# Substitutions in a nanobody against acyl-CoA thioester hydrolase

The target is an acyl-CoA thioester hydrolase from Gammaproteobacteria.

Target sequence: MGHINNTVLPMWFESARSGIFQIFNPGLDLAKWNLILRKIDVDFLAQTYYEYPAQVRTRIGHIGQSSFVVEHELWQRDQKTATGSAVMIFFDYNTQQKLEIPADIRAELQKLS

Starting nanobody, numbered sequentially along the chain: EVQLVESGGGLVQPGGSLTLSCAASGFTISGLIMAWYRQAPGKKRELVAYILFELPLDYMKSVKGRFTISRDNAKNSVYLQMNSLRAEDTAVYYCAALDQRRGRLYWGQGTLVTVSS

Computed backbone of the complex, before any changes:
Amino acid sequence: MGHINNTVLPMWFESARSGIFQIFNPGLDLAKWNLILRKIDVDFLAQTYYEYPAQVRTRIGHIGQSSFVVEHELWQRDQKTATGSAVMIFFDYNTQQKLEIPADIRAELQKLS
Amino acid sequence: EVQLVESGGGLVQPGGSLTLSCAASGFTISGLIMAWYRQAPGKKRELVAYILFELPLDYMKSVKGRFTISRDNAKNSVYLQMNSLRAEDTAVYYCAALDQRRGRLYWGQGTLVTVSS
Repeated sequence: MGHINNTVLPMWFESARSGIFQIFNPGLDLAKWNLILRKIDVDFLAQTYYEYPAQVRTRIGHIGQSSFVVEHELWQRDQKTATGSAVMIFFDYNTQQKLEIPADIRAELQKLS
Repeated sequence: EVQLVESGGGLVQPGGSLTLSCAASGFTISGLIMAWYRQAPGKKRELVAYILFELPLDYMKSVKGRFTISRDNAKNSVYLQMNSLRAEDTAVYYCAALDQRRGRLYWGQGTLVTVSS
């Protein structure tokens, strides 16, 4: 049995979000972190096997005032084996309040739609 | 009570090795970004290394190749293996945990590492 288990995919999807983190926090400085993760989901469509290369494809879906959705597809051997999403909120860790996504950040997210 | 507690600091000769440990209690580190920072006397606190899941994401330039960050989710702990220690590595070392789901950043109290002849 050479397939990956169900707990691995959320971890791979989170690793794939690092480019999005850098849009909001170019240095990835934990003291300046400004995103919260509100919700994730994963749909398992087929088995994914360790012995073959796998690719995570990532795009930005809906962009709200303070929130946005990151969408993922897992592909192996020209087959989509899983999908996932994450609802993220632009957030001030010091005040514990949501922030409105600035226009320049919104434009960067739109390039990834 | 939510805590990060560092241990393993001490006095070591140049060229020596130390392993720092950071144990979390009151929360689980699984799925969190974990990091080590250090602050030398008279200097600002600086990032040493951080790790997402089992993947070290980055190391500061001066420690790359000498230090290794790792984690053990079963022991709810993160580690910093420090090899080939130099006097400039003398600092208080702090563990940090970023909880993206709750919007929280946690800091440990620090452990002192002194590299001296």

All structures and effects on binding described here are computed predictions, with nothing measured at the bench.

## Mutant 1: tryptophan in place of Arg104

Arg104, in the binder's CDR3, only grazes target Tyr93. With tryptophan in its place, predicted affinity falls sharply relative to the starting design, which remains the incumbent. The mutant has no reliably modelled binding position, so contacts cannot show whether the added bulk or the lost charge is responsible.

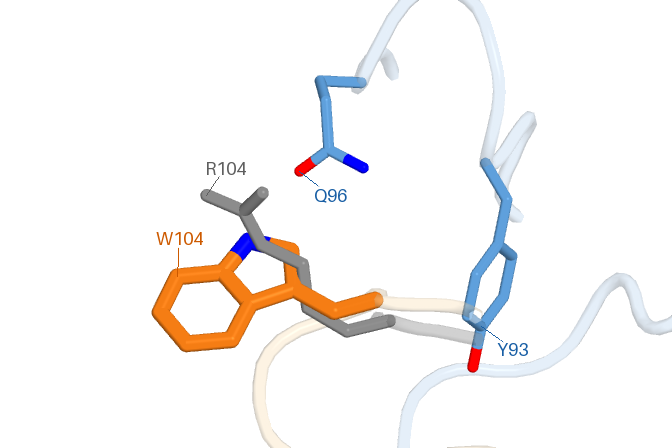
Tryptophan in place of Arg104 near target Tyr93 and Gln96, with the old side chain gray, the new one orange and target residues blue. Throughout, dashed lines are the polar contacts of just the one model drawn; the text goes by what most predictions agree on, which may be fewer bonds.

## Mutant 2: tryptophan in place of Ala35

This substitution puts tryptophan at CDR1's Ala35, which lightly brushes target Leu30. The modelled interaction gets much weaker, and the incumbent stays. No dependable complex emerges, perhaps because an indole cannot fit where a methyl group sat.

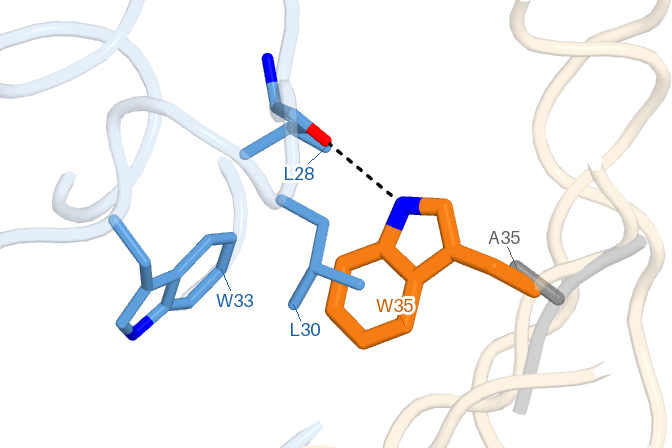
Tryptophan in place of Ala35, with target Leu28, Leu30 and Trp33.

## Mutant 3: phenylalanine in place of Gly103

Gly103 in CDR3 hydrogen-bonds through its backbone to target Gln96. Phenylalanine here is predicted to diminish binding greatly and is not kept. The nanobody can no longer be placed on the target with any certainty. Glycine takes little room and allows unusual backbone angles, and this loop may rely on either property.

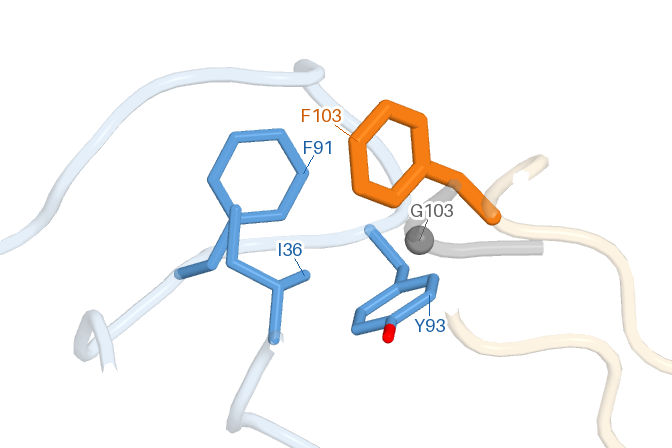
Phenylalanine in place of Gly103, with target Ile36, Phe91 and Tyr93.

## Mutant 4: lysine in place of Gly103

The same glycine, with its backbone bond to target Gln96, now becomes a flexible, charged lysine. Predicted affinity falls steeply, so glycine stays. Again the bound arrangement is uncertain. That such different side chains fare alike suggests the trouble lies in giving up glycine.

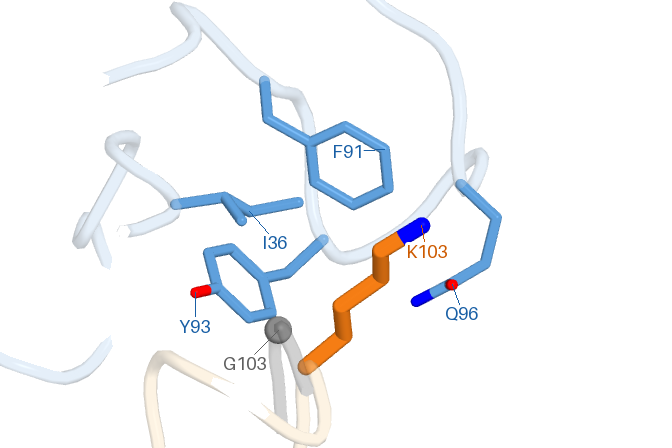
Lysine in place of Gly103, with target Ile36, Phe91, Tyr93 and Gln96.

## Mutant 5: asparagine in place of Phe53

Phe53 in CDR2 rests against target Met11. When asparagine replaces it, predicted affinity rises, and this mutant becomes the incumbent. Asn53 keeps the Met11 contact and shows no new one, so the contacts leave the gain unexplained. A smaller, polar side chain may be more comfortable beside target Glu14 and Ser15.

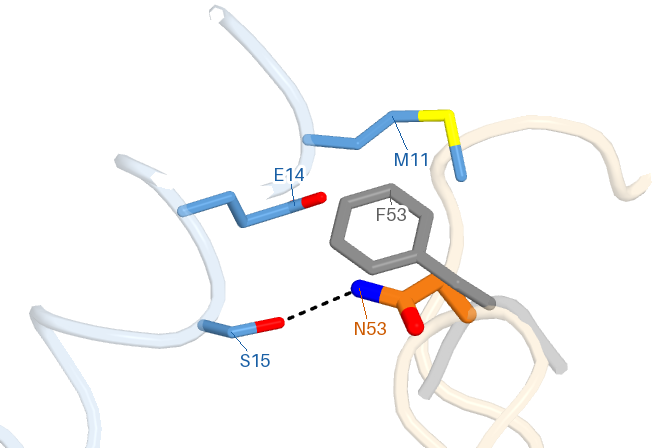
Asparagine in place of Phe53, with target Met11, Glu14 and Ser15.

## Mutant 6: leucine in place of Met34

Leucine replaces Met34, a CDR1 residue with no persistent contact with the target. The modelled interaction gets stronger, and Leu34 joins Asn53 in the incumbent. Leucine makes no lasting contact either, but binder Asn53 gains a hydrogen bond to the backbone of target Met11. The effect is probably indirect, through internal packing that positions the nanobody's loops.

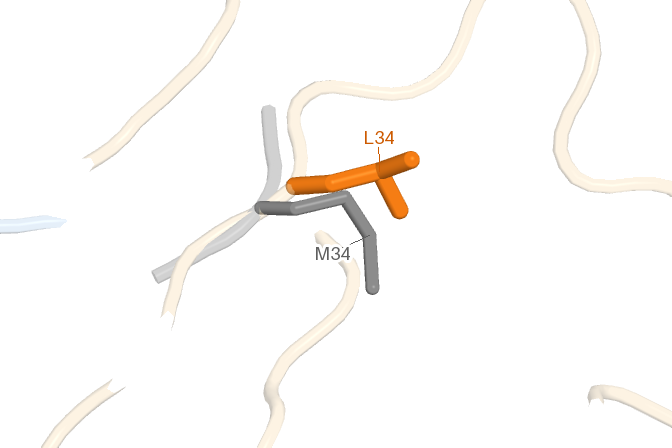
Leucine in place of Met34, with no target residue near enough to draw.

## Mutant 7: methionine in place of Gly103

Methionine, unbranched and uncharged, takes the place of the CDR3 glycine whose backbone bonds to target Gln96. Predicted affinity falls far below the incumbent's, and the substitution is dropped. As with phenylalanine and lysine, no trustworthy complex results, which argues against a ring or a charge being the particular problem.

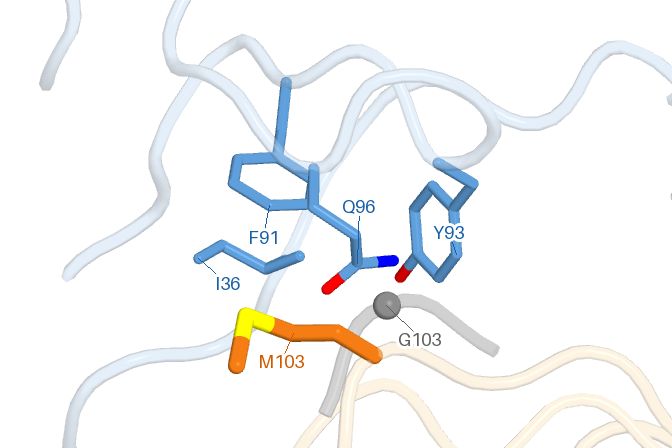
Methionine in place of Gly103, with target Ile36, Phe91, Tyr93 and Gln96.

## Mutant 8: methionine in place of Glu54

Glu54 in CDR2 lies against target Met11. Substituting methionine leaves predicted affinity about level, and the incumbent stands. Binder Met54 makes the same contact, so the glutamate's charge seems to matter little here.

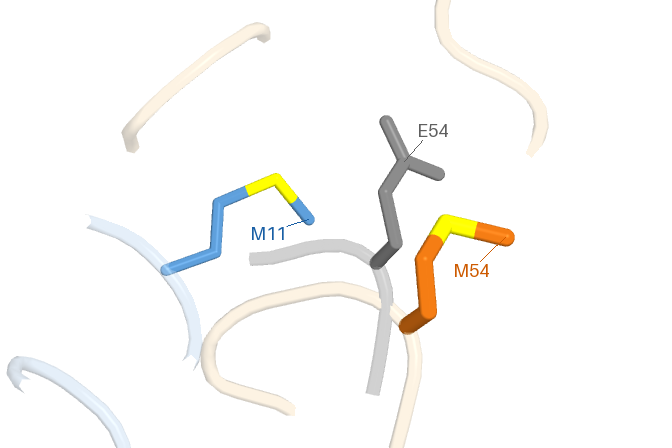
Methionine in place of Glu54, beside target Met11.

## Mutant 9: valine in place of Ile33

Ile33 in CDR1 nestles against target Leu30 and Trp33. Valine, shorter by one carbon, is predicted to diminish binding, so isoleucine is retained. Val33 still meets Leu30 but no longer reaches Trp33. The extra carbon likely lets isoleucine cover more of this hydrophobic patch.

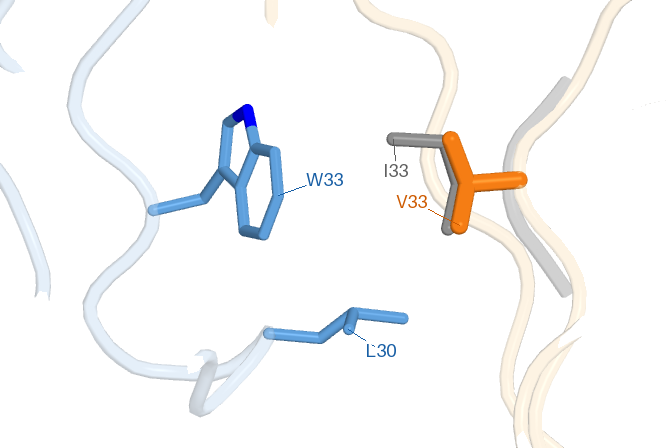
Valine in place of Ile33, with target Leu30 and Trp33.

## Mutant 10: isoleucine in place of Ala35

In the incumbent, CDR1's Ala35 sits against target Leu30. With isoleucine there, the modelled interaction gets far weaker, and alanine stays.

Ile35 keeps that contact, but binder Ile33 loses target Leu30 and Trp33, and framework Tyr37 loses its hydrogen bond to target Asp29. The larger side chain seems to wedge its neighbours away from the target. A shortage of room would also account for the tryptophan result.

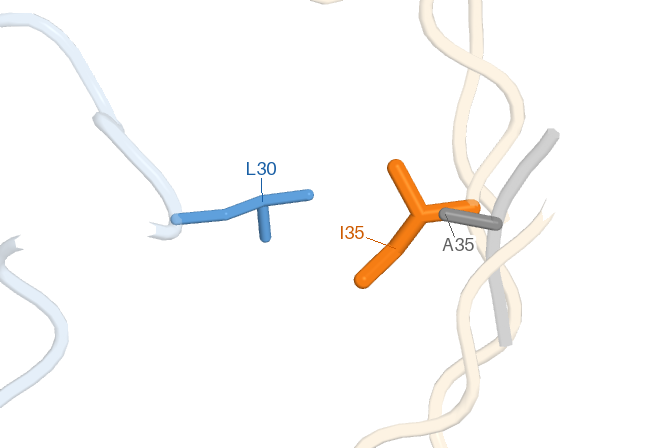
Isoleucine in place of Ala35, beside target Leu30.

## Mutant 11: valine in place of Ile33, serine in place of Leu34, glutamine in place of Glu54

In CDR1, valine replaces Ile33, which contacts target Leu30 and Trp33, and serine replaces Leu34, which has no regular target partner. In CDR2, glutamine replaces Glu54, which touches target Met11. Predicted affinity falls, and none of the three is carried forward.

Val33 again misses Trp33, Ser34 stays out of contact, and Gln54 loses Met11. Binder Asn53 also gives up a hydrogen bond to target Ser15. Valine alone is already unfavorable, so the part played by the other two is unclear.

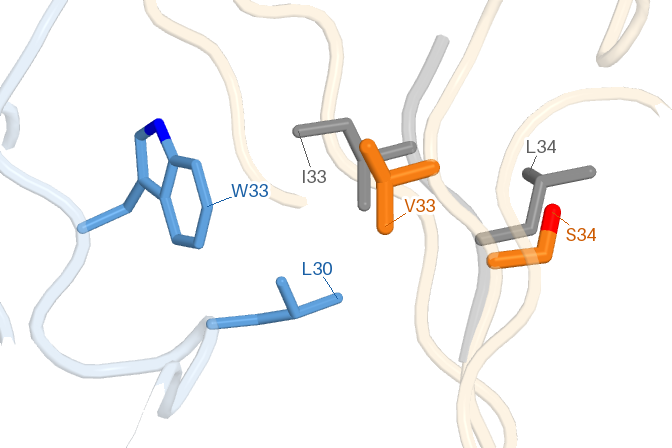
Valine in place of Ile33 and serine in place of Leu34, with target Leu30 and Trp33.

## Mutant 12: valine in place of Arg102

Arg102 in CDR3 makes only glancing contact with target Ile36 and Gln96. With valine, the modelled interaction is essentially unchanged, and the incumbent keeps arginine. Val102 skims the same residues, suggesting that this side chain contributes little, in contrast to the sensitive position next door.

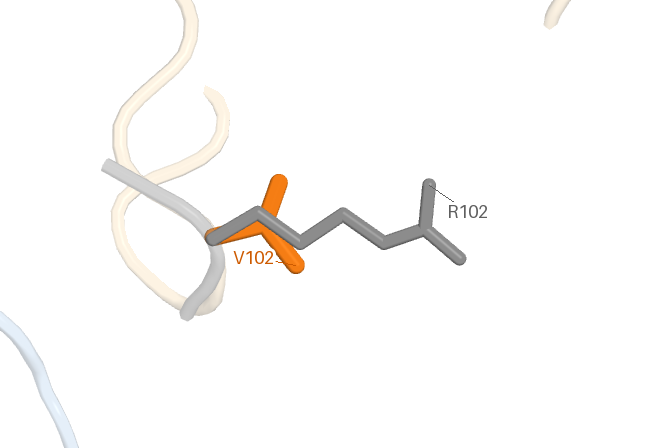
Valine in place of Arg102, with no target residue close enough to show.

## Mutant 13: valine in place of Leu98, tyrosine in place of Arg101, arginine in place of Gly103

All three substitutions lie in CDR3. Leu98, in contact with target Leu30, Trp33 and Tyr93, becomes valine. Arg101, which brushes target Ile36 and Leu37, becomes tyrosine. Gly103, bonded to target Gln96, becomes arginine. Together they are predicted to diminish binding severely, and the incumbent holds.

Val98 retains its partners, Tyr101 grazes only Leu37, and Arg103 keeps the backbone bond while leaning on target Ile36 and Phe91. Elsewhere, binder Ile33 trades target Leu30 for Phe21, and binder Tyr37 moves its hydrogen bond from target Asp29 to the Leu28 backbone. Binder Leu47 picks up target Leu28, while binder Glu54 loses target Met11. Such scattered changes suggest that the whole nanobody shifts. Losing glycine is the natural suspect, though this mutant does not isolate it.

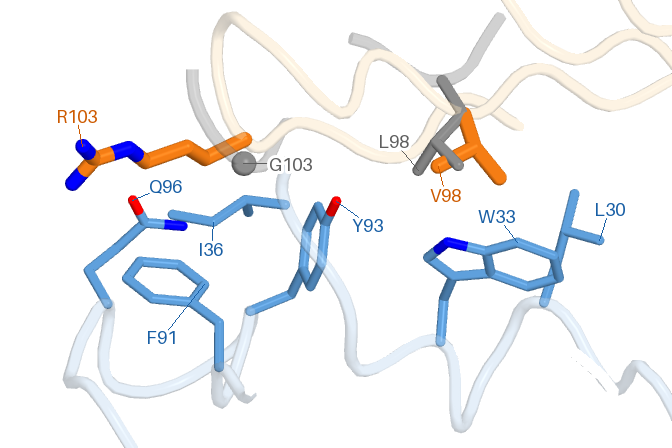
Valine in place of Leu98 and arginine in place of Gly103, with target Leu30, Trp33, Ile36, Phe91, Tyr93 and Gln96.

## Mutant 14: tryptophan in place of Gln100

Gln100 in CDR3 lies against target Leu37, and their backbones share a hydrogen bond. Predicted affinity falls with tryptophan here, so glutamine remains.

Trp100 preserves the backbone bond and contacts target Phe21, Trp33, Leu35, Ile36, Leu37 and Met88, but binder Leu52 loses Phe21. The indole may crowd a space that CDR2 also uses. Touching more of the target does not by itself make a better fit.

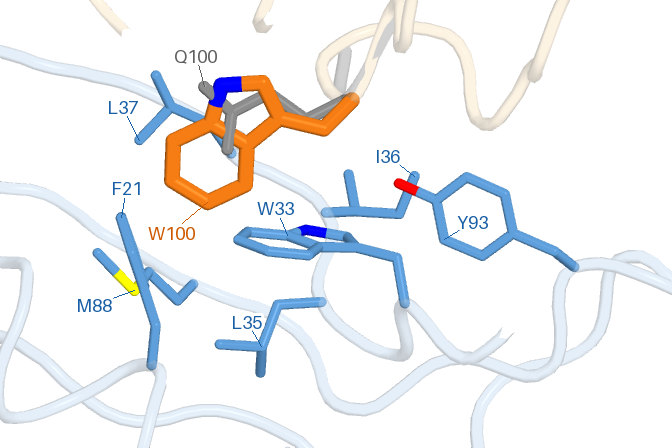
Tryptophan in place of Gln100, among target residues including Phe21, Trp33, Leu37 and Met88.

## Mutant 15: phenylalanine in place of Leu52

Phenylalanine replaces CDR2's Leu52, which contacts target Glu14 and Phe21. The substitution is predicted to boost binding and enters the incumbent alongside Leu34 and Asn53.

Phe52 keeps both partners and adds target Ser18 and Leu28. Binder Tyr37 gains a hydrogen bond to the backbone of target Ala31, the backbone of binder Leu55 bonds to target Ser15, and binder Pro56 meets Ser18. Binder Asn53 loses its bonds to Ser15 and the target's Met11 backbone. The ring probably fills the space beside the target helix more fully, with neighbouring residues settling around it.

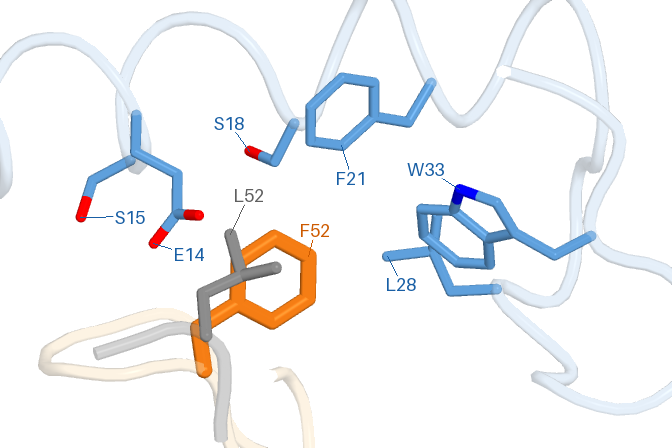
Phenylalanine in place of Leu52, with target Glu14, Ser15, Ser18, Phe21, Leu28 and Trp33.

## Mutant 16: threonine in place of Leu34

Leu34 in CDR1 now makes faint contact with target Leu30. Changing it to threonine makes the modelled interaction much weaker, and leucine is kept.

Thr34 has no stable target contact. Binder Phe52 loses target Ser18 and Leu28, and binder Tyr37 exchanges its bond to target Ala31 for contact with Leu30, although binder Gln100 gains a hydrogen bond to target Glu14. A small, polar, β-branched residue may support the loops poorly from within. The milder fall with serine comes in a different background with other substitutions, so the two are hard to compare.

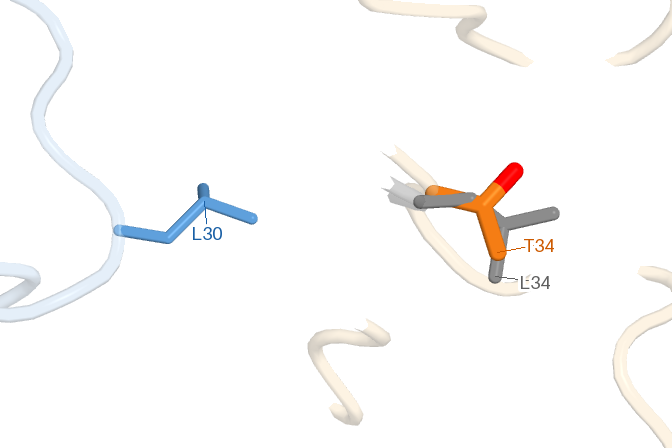
Threonine in place of Leu34, near target Leu30.

## Mutant 17: phenylalanine in place of Leu32, isoleucine in place of Glu54, leucine in place of Pro56

Leu32 in CDR1, which has no consistent target contact, becomes phenylalanine. In CDR2, Glu54 on target Met11 becomes isoleucine, and Pro56 on target Ser18 becomes leucine. Predicted affinity rises, and all three pass into the incumbent.

Phe32 stays off the target, Ile54 keeps Met11, and Leu56 covers target Ser15 as well as Ser18. Binder Asn53 gains hydrogen bonds to target Glu14 and Ser15, while binder Leu55 loses its backbone bond to Ser15. Binder Phe52 reaches target Trp33 and leaves Ser18 and Leu28. CDR2 appears to reseat along the helix, but no single substitution can take the credit.

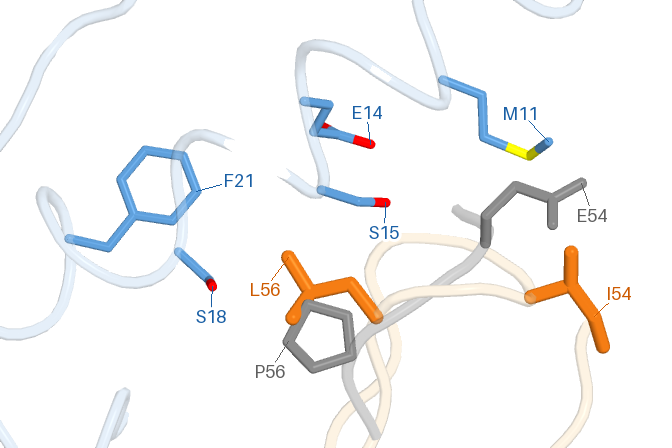
Leucine in place of Pro56 and isoleucine in place of Glu54, with target Met11, Glu14, Ser15, Ser18 and Phe21.

## Mutant 18: serine in place of Asn53

Asn53 in CDR2 touches target Met11 and hydrogen-bonds to target Glu14 and Ser15. With serine, predicted affinity holds roughly steady, and the incumbent is unchanged.

Ser53 retains only the Met11 contact, but binder Leu55 now meets target Trp12 and regains its backbone bond to Ser15, which may compensate. Taken with the earlier replacement of phenylalanine, this suggests that being small and polar matters more here than any particular hydrogen bond.

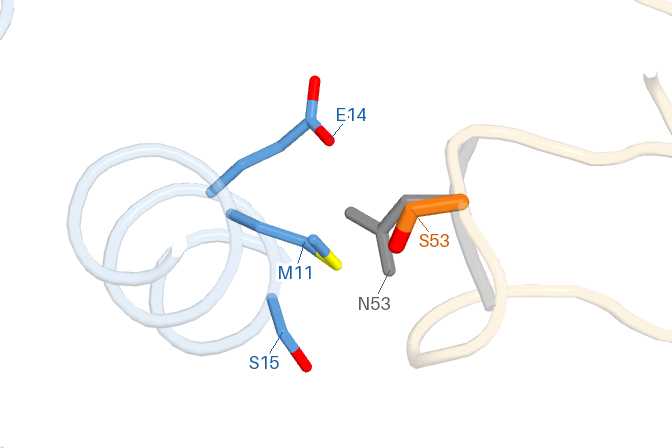
Serine in place of Asn53, with target Met11, Glu14 and Ser15.

## Mutant 19: histidine in place of Leu56

Histidine replaces CDR2's Leu56, which lies across target Ser15 and Ser18. The modelled interaction is about as strong as before, so leucine stays.

His56 contacts target Glu14, Ser15, Ser18 and Phe21, with hydrogen bonds to Glu14 and Ser18. Binder Leu55 gains target Trp12 and a backbone bond to Ser15, while binder Asn53 loses its own Ser15 bond. The new bonds may only repay that loss and the cost of removing water from polar groups.

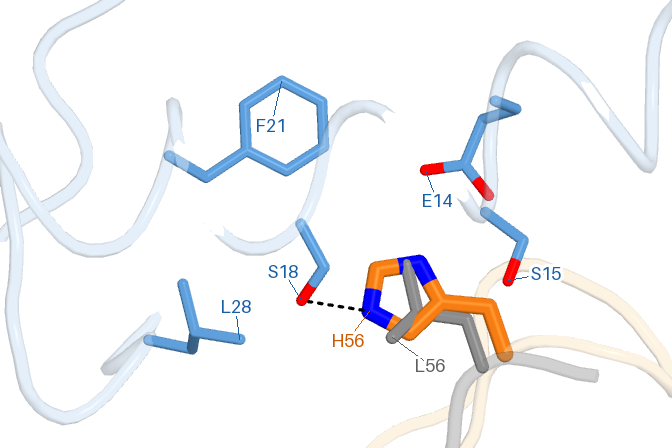
Histidine in place of Leu56, with target Glu14, Ser15, Ser18, Phe21 and Leu28.

## The final design

The best design overall is mutant 17, with predicted affinity far above the starting nanobody's. It differs from the start by carrying Phe32, Leu34, Phe52, Asn53, Ile54 and Leu56, and its interface is modelled with confidence.

Final sequence: EVQLVESGGGLVQPGGSLTLSCAASGFTISGFILAWYRQAPGKKRELVAYIFNILLLDYMKSVKGRFTISRDNAKNSVYLQMNSLRAEDTAVYYCAALDQRRGRLYWGQGTLVTVSS

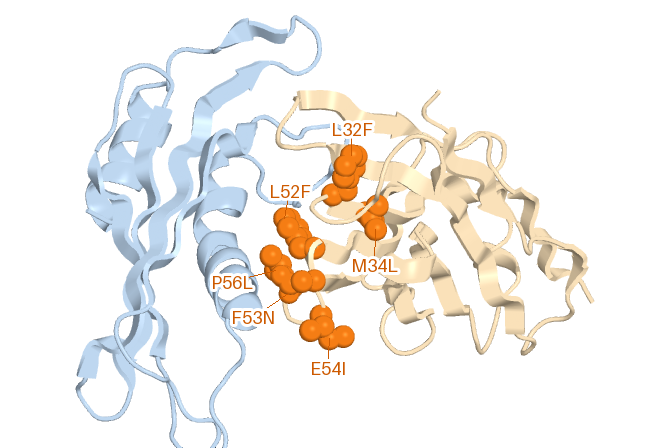
The whole final complex, with the target pale blue, the binder pale orange and side chains that differ from the start as orange spheres.

## What this target wants from a binder

The predictions favor closely fitted hydrophobic cover over target Leu30 and Trp33. Binder Ile33 and Leu98 reach both, with Ala35 and Leu105 also against Leu30. Position 33 benefits from isoleucine's reach, while position 35 does best kept small. Framework Tyr37 borders the patch with hydrogen bonds to target Asp29 and the backbone of Leu30 and Ala31, and binder Tyr50 covers target Leu28.

Along the target helix from Met11 to Phe21, the predictions favor an aromatic ring at binder position 52 and a small polar residue at 53. Positions 54 and 56 are more permissive, each accepting a polar or a nonpolar side chain. Behind the interface, leucine is the preferred residue among those tried at position 34.

CDR3 makes its hydrogen bonds through the backbone, from Gln100 to target Leu37 and from Gly103 to target Gln96. The predictions argue against replacing that glycine, putting tryptophan at 100 or 104, enlarging Ala35, shortening Ile33 or placing threonine at 34. Added bulk seems to help only where there is room for it, so judge each new contact together with what its neighbours lose.